Researcher: The target is a head-tail adaptor protein, possibly just one domain of it: MATFKPSDFNRKADFGTVESKQNPNNGSIKKSFVKQFSLWYAPKTRTLNQQYQIQGTALDNTKVIVVRHNTALEGIKVAQIDGVMYDIVQYSPDESNAIIAYDFVTLKRRT

The starting design is a 76-residue minibinder: QEHFSREERERRAREERRRRLKLRLLKLMYKQPMKNVRKELRAAGKEPTRESVKAQVDEDEGFSPDMRMVSRLIFQ

Computed backbone of the complex, before any changes:
Amino acid sequence: MATFKPSDFNRKADFGTVESKQNPNNGSIKKSFVKQFSLWYAPKTRTLNQQYQIQGTALDNTKVIVVRHNTALEGIKVAQIDGVMYDIVQYSPDESNAIIAYDFVTLKRRT
Amino acid sequence: QEHFSREERERRAREERRRRLKLRLLKLMYKQPMKNVRKELRAAGKEPTRESVKAQVDEDEGFSPDMRMVSRLIFQ
């Protein structure tokens, strides 16, 4: 089990989807984030060994955030933090026998 | 046999202690979302109340069965 204190969860992330809408004036397609819910998260720093293991893989240029275990994340594809959209490329729920469980969410910036 | 063996009584006692510990830890963890929400409300110029803090925390954490249970226990 990762070692987290309650005070580590003081940052907020929005979770939801991206919707495509056509601009009626000029026909262009606009993608916008549609929030479904928010969660307080803690950042997770990868070790140097972990960082070397992911270089050149699909997880390259990603970061991990931690939330308390919450099954609402199942099927969620997009997060937004401070106006920046991220794809959720991996969701790693803690299914251990730990008294308090945490979920790990791997984010890749969309732009 | 209807009354439980020593081994079964000890197992049930361990399970009950674990359940009680989990509830205490969840209550402590719920205090941090409450602190976060109070800070947000004050930054928005609103004075936090029991009801407004609970409503916002439940919205932020509201789909977690564990936290819904703790919210009911704290705000009964």

Where do they meet?

Modeller: The binder's first helix lies along target Ile99 and Ile100 and continues past Pro6, Phe9, Trp40 and Lys12, while a binder loop sits near target Phe37 and Arg68. All structures and binding effects here are computed, and none has been tested experimentally. Each trial is compared with the parent, meaning the best design so far.

Researcher: How should E61P rank against the parent?

Modeller: Below it in predicted binding. Glu61, in the binder's loop, forms a salt bridge with target Arg68. The variant cannot be placed reliably, but proline removes that charge and restricts the backbone, and either could hurt.

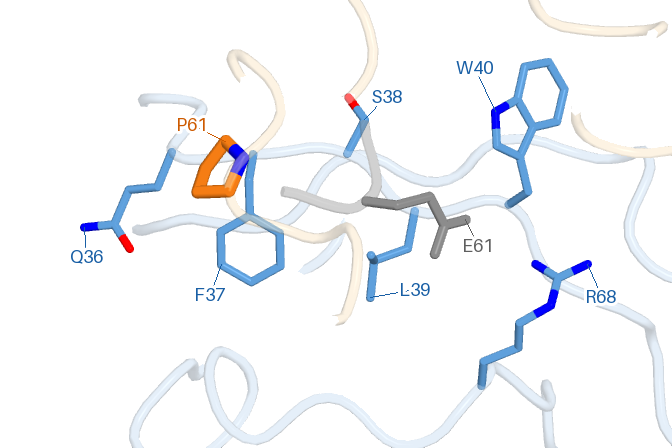
E61P overlaid on the parent's pose near target Trp40 and Arg68, with the old side chain gray, the new one orange and target residues blue. In every panel, a dashed line is a polar contact in that particular model; only those that persist from model to model count as bonds in the text.

Researcher: Would S64D mature affinity?

Modeller: Yes, predicted affinity rises, and this becomes the parent. In the same loop, Ser64 grazes target Asn70, while Asp64 grazes His69. Such faint contacts don't explain the gain, though a negative charge may suit the neighborhood of target Arg68.

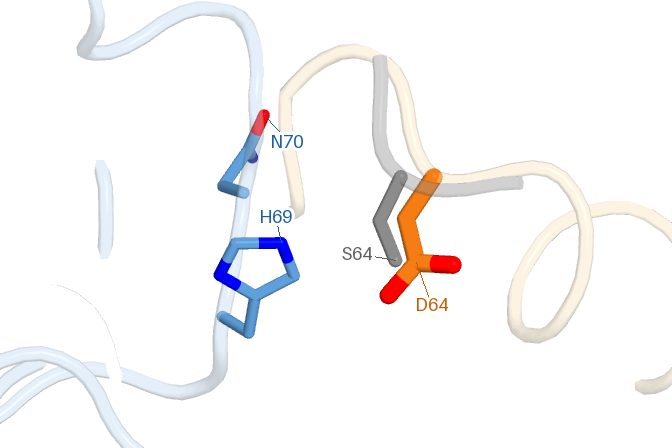
S64D beside target His69 and Asn70.

Researcher: How would R18K with D64K change engagement?

Modeller: They weaken modelled engagement greatly, leaving no dependable structure. In the parent, Arg18 on the first helix hydrogen bonds to the backbone of target Asn97 and Ala98 and rests against Ile99. Lysine may not reproduce those bonds, and Lys64 reverses the charge just introduced. The blame cannot be divided.

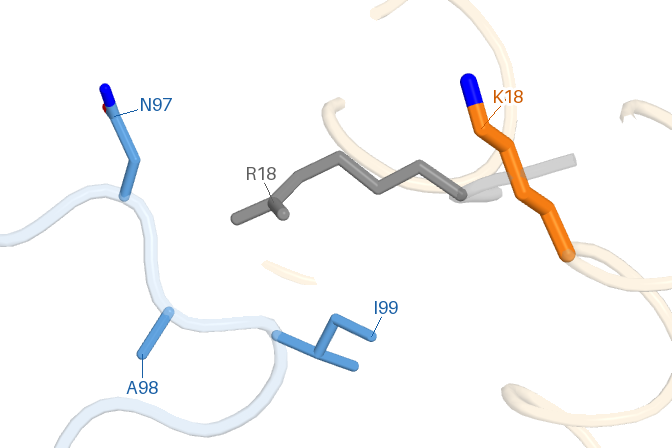
R18K beside target Asn97, Ala98 and Ile99.

Researcher: Where does M29Y rank?

Modeller: About level in predicted binding, so the parent stays. Met29, on the first helix, lies against target Arg68 and Ile100. Tyrosine also reaches Lys5, Pro6, Phe9 and Tyr102, hydrogen bonding to the last, and binder Pro33 meets target Trp40. These added contacts bring no clear benefit here.

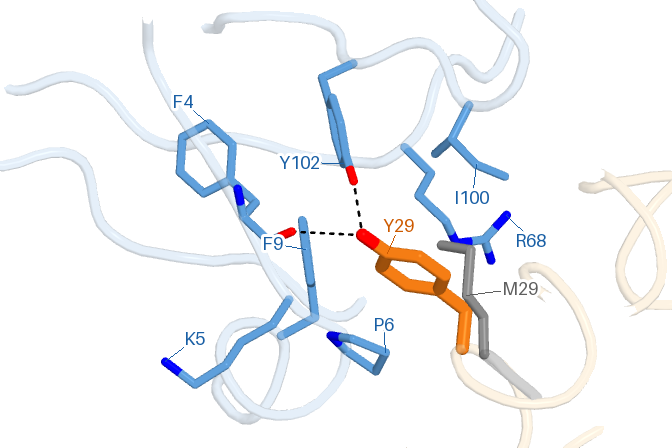
M29Y among target Lys5, Pro6, Phe9, Arg68, Ile100 and Tyr102.

Researcher: Is K39R an affinity-maturing change?

Modeller: No, computed affinity stays about flat, and it is set aside. Lys39, farther along the helix, has no lasting contact. Arginine hydrogen bonds to the backbone of target Asn10, which apparently adds little.

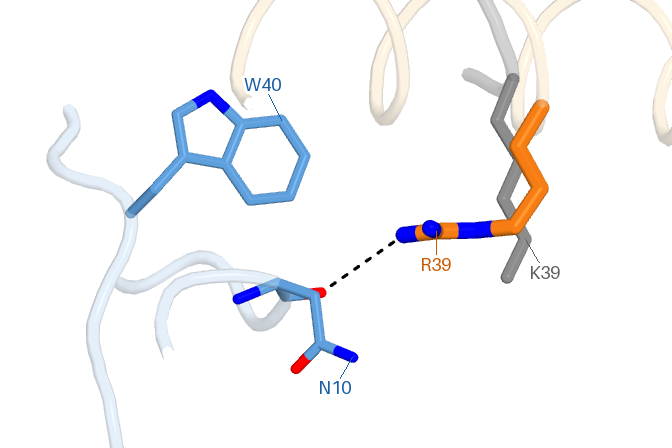
K39R near target Asn10 and Trp40.

Researcher: What does P33Y do to engagement?

Modeller: It is predicted to strengthen it greatly, giving a new parent. Pro33 has no consistent contact, whereas Tyr33 lies against target Trp40 and hydrogen bonds to Arg68. Binder Met29 also trades target Ile100 for Pro6 and Phe9. An aromatic ring plausibly suits the broad tryptophan surface, and removing a proline may help the helix too.

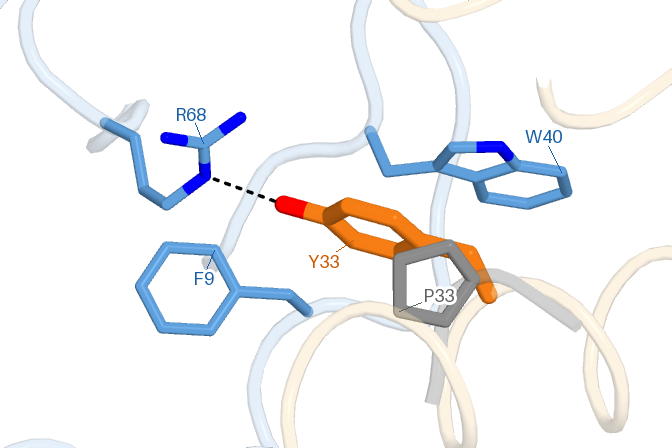
P33Y with target Phe9, Trp40 and Arg68.

Researcher: How does M29R compare with that parent?

Modeller: Its predicted binding falls far below, with no trustworthy placement. Met29 touches target Pro6, Phe9 and Arg68. Arginine would probably put a charge against nonpolar rings and beside another positive side chain.

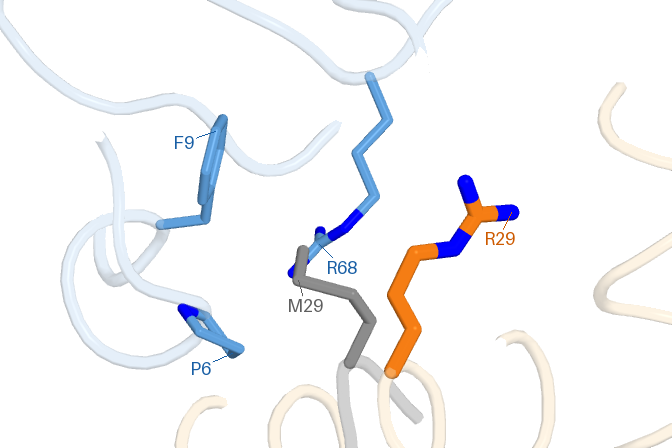
M29R near target Pro6, Phe9 and Arg68.

Researcher: Would R18F mature affinity?

Modeller: No, expected affinity is roughly unchanged, so Arg18 stays. Phenylalanine gives up the hydrogen bond to the backbone of target Asn97 but keeps the contact with Ile99. That suggests the bond is dispensable, at least with a hydrophobic replacement.

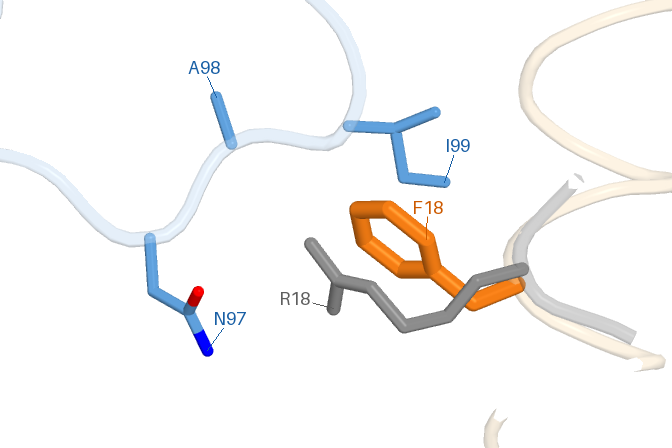
R18F beside target Asn97, Ala98 and Ile99.

Researcher: How does M29Y affect engagement on the current parent?

Modeller: It strengthens modelled engagement and is carried forward. Tyr29 keeps methionine's contacts with target Pro6, Phe9 and Arg68, adds Ile100 and Tyr102, and hydrogen bonds to Tyr102. The same mutation is neutral before Tyr33 arrives, so its value seems to depend on that neighbor a helical turn away.

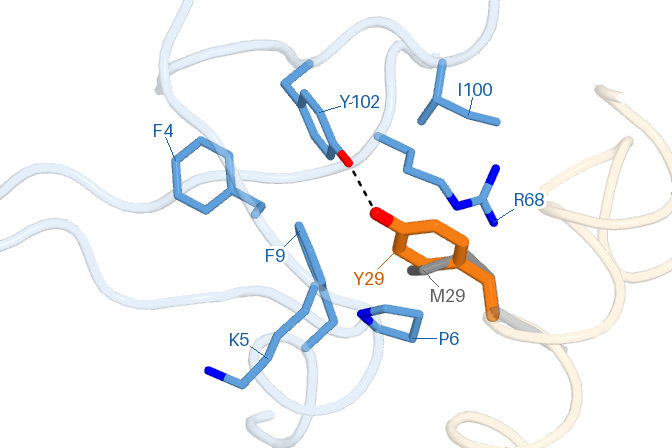
M29Y among target Pro6, Phe9, Arg68, Ile100 and Tyr102.

Researcher: Where do K39R and F63L together rank?

Modeller: Above the parent in predicted binding, so both are kept. Unlike lysine, Arg39 bonds to the backbone of target Asn10, while loop position 63 has no stable contact as either residue. Binder Glu40 gains contact with target Trp40, and the binder's Gly62 backbone bonds to Asn70, though binder Arg18 loses its bond to Ala98. K39R alone is neutral on an earlier parent and F63L is never tried alone, so neither can take the credit.

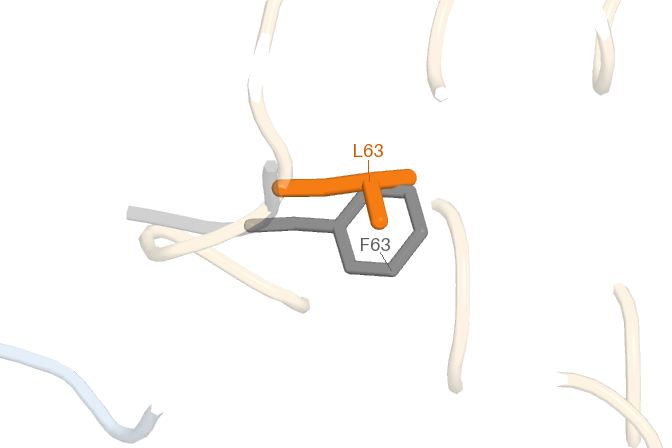
F63L, with no target residue close enough to be drawn.

Researcher: Does R39Q mature affinity?

Modeller: No, predicted affinity holds about level, and Arg39 stays. Glutamine loses the bond to the backbone of target Asn10 and finds no other partner, again suggesting that this bond matters little.

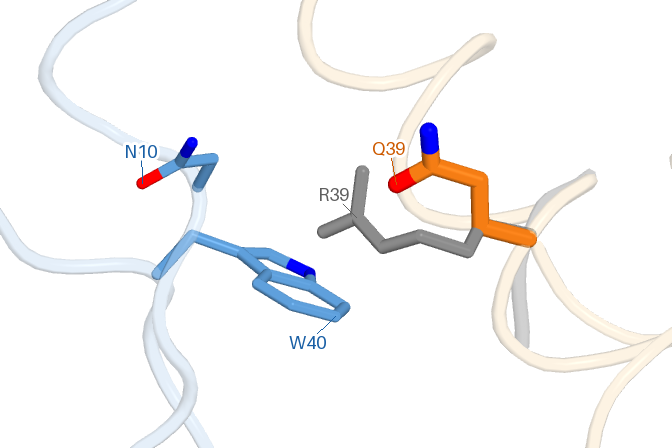
R39Q near target Asn10 and Trp40.

Researcher: How would Y33L change engagement?

Modeller: It weakens it in the prediction. Leucine touches target Trp40 as tyrosine does, but binder Tyr29 loses Pro6, Ile100 and its hydrogen bond to Tyr102. New contacts from binder Leu26, Asn36 and Asp60, to target Arg68, Asn10 and Lys12 respectively, don't compensate. The ring at 33 may help seat Tyr29.

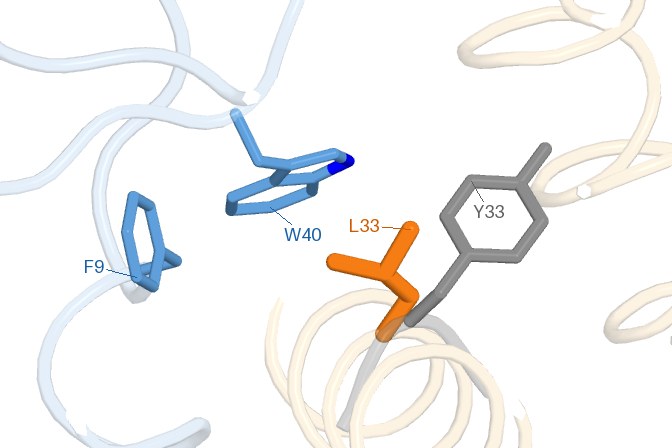
Y33L beside target Phe9 and Trp40.

Researcher: How does L28F with E40K rank?

Modeller: Far below the parent in predicted binding, with no credible arrangement of the complex. Both sit on the first helix, where Leu28 only brushes target Pro6, and Glu40 lies against Trp40 and forms a salt bridge with Lys12. Replacing that pairing with like charges is a plausible cause, but the bulkier Phe28 could contribute.

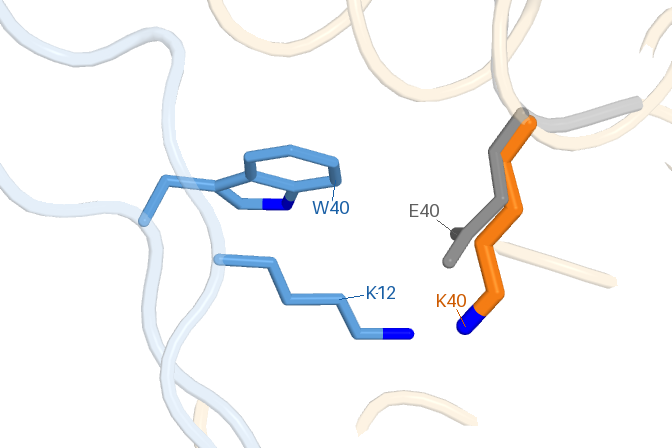
E40K overlaid on the parent's pose beside target Lys12 and Trp40.

Researcher: Would Q32R with D60N mature affinity?

Modeller: No, they erode computed affinity. On the helix, Arg32 touches target Pro6 and Ser7 as glutamine does. In the loop, Asp60 merely skims target Ser38, while Asn60 rests against it, pairs with its backbone and hydrogen bonds to Lys12. The binder's Glu59 backbone also bonds to target Lys35. However, binder Tyr29 loses Ile100, and Gly62 loses Asn70. Those losses or the more positive charge may be responsible, and the mutations cannot be separated.

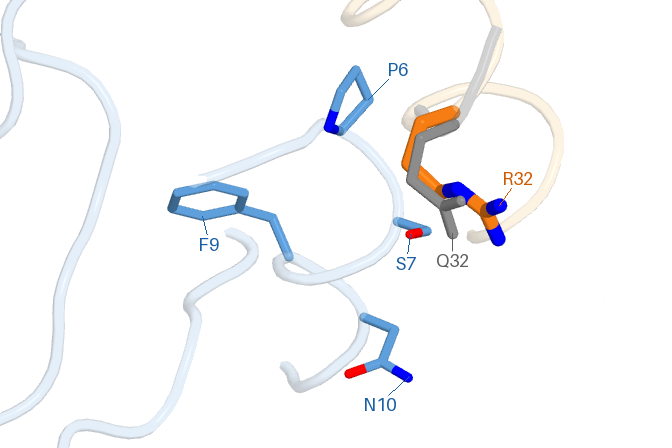
Q32R near target Pro6, Ser7, Phe9 and Asn10.

Researcher: What does K31A do to engagement?

Modeller: Modelled engagement is essentially unchanged, and the parent stands. Neither lysine nor alanine at this helix position keeps contact with the target.

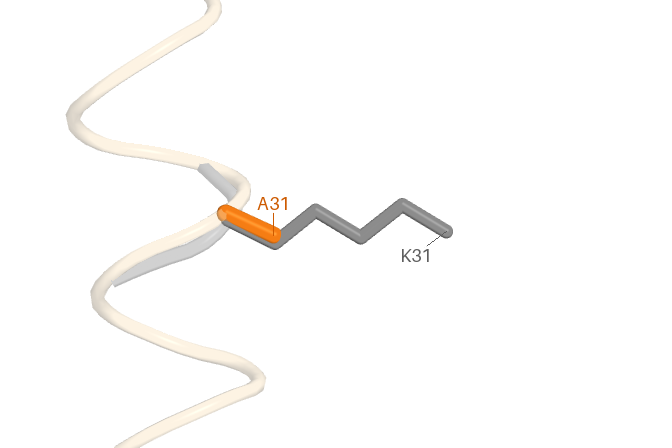
K31A, with no target residue close enough to be drawn.

Researcher: How should N36Y rank?

Modeller: Below the parent in predicted binding. Asn36, on the helix, hydrogen bonds to the backbone of target Phe9 and touches Trp40. Tyrosine does both and adds packing against Phe9 and Asn10, but binder Tyr29 loses Ile100 and Arg39 loses its bond to Asn10. The larger ring may nudge the helix out of position.

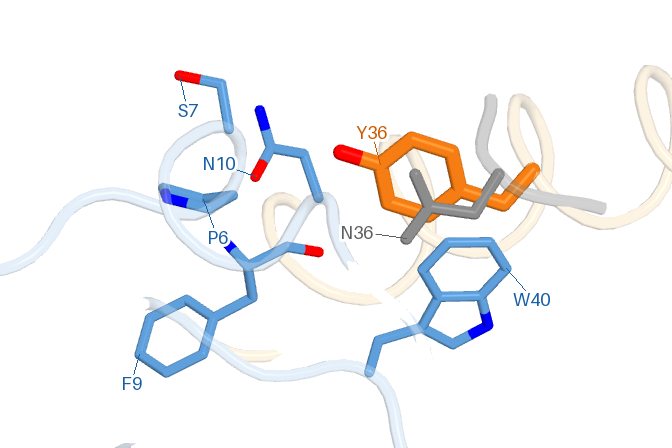
N36Y among target Pro6, Ser7, Phe9, Asn10 and Trp40.

Researcher: Which design is best overall?

Modeller: The one carrying M29Y, P33Y, K39R, F63L and S64D, with a confidently modelled interface and far better predicted binding than the start: QEHFSREERERRAREERRRRLKLRLLKLYYKQYMKNVRRELRAAGKEPTRESVKAQVDEDEGLDPDMRMVSRLIFQ

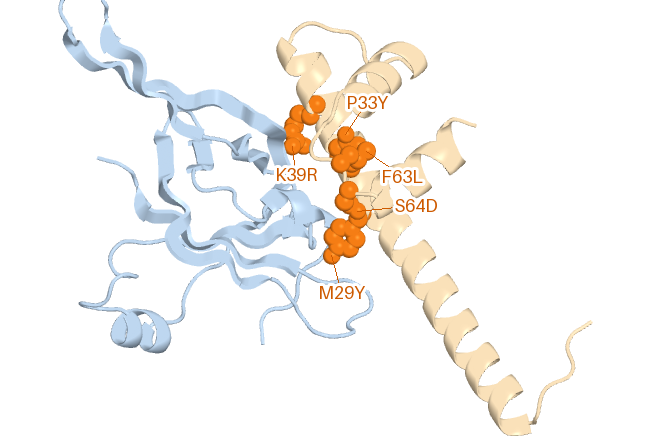
The final complex, with the target pale blue, the binder pale orange and side chains that differ from the start as orange spheres.

Researcher: What does this target want from a binder?

Modeller: The predictions favor a helix with tyrosines at 29 and 33. Tyr33 covers target Trp40, and with it present, Tyr29 pays off among Pro6, Phe9, Ile100 and Tyr102. Binder Arg18, Leu21, Lys22, Leu25 and Leu26 cover target Ile99 and Ile100 with the nonpolar parts of their side chains. Compact, polar Asn36 suits the backbone of target Phe9.

They also favor acidic residues near the target's positive ones. In the final model, binder Glu40 pairs with Lys12 and Asp64 with Arg68, although the evidence for Glu40 comes from a double mutation. Binder positions 18, 31 and 39 tolerate some change.

The predictions argue against arginine at 29, leucine at 33, tyrosine at 36, proline at 61 and, less certainly, lysine at 40 or 64. Extra contacts alone are a poor guide, especially when they come at the expense of those made by Tyr29.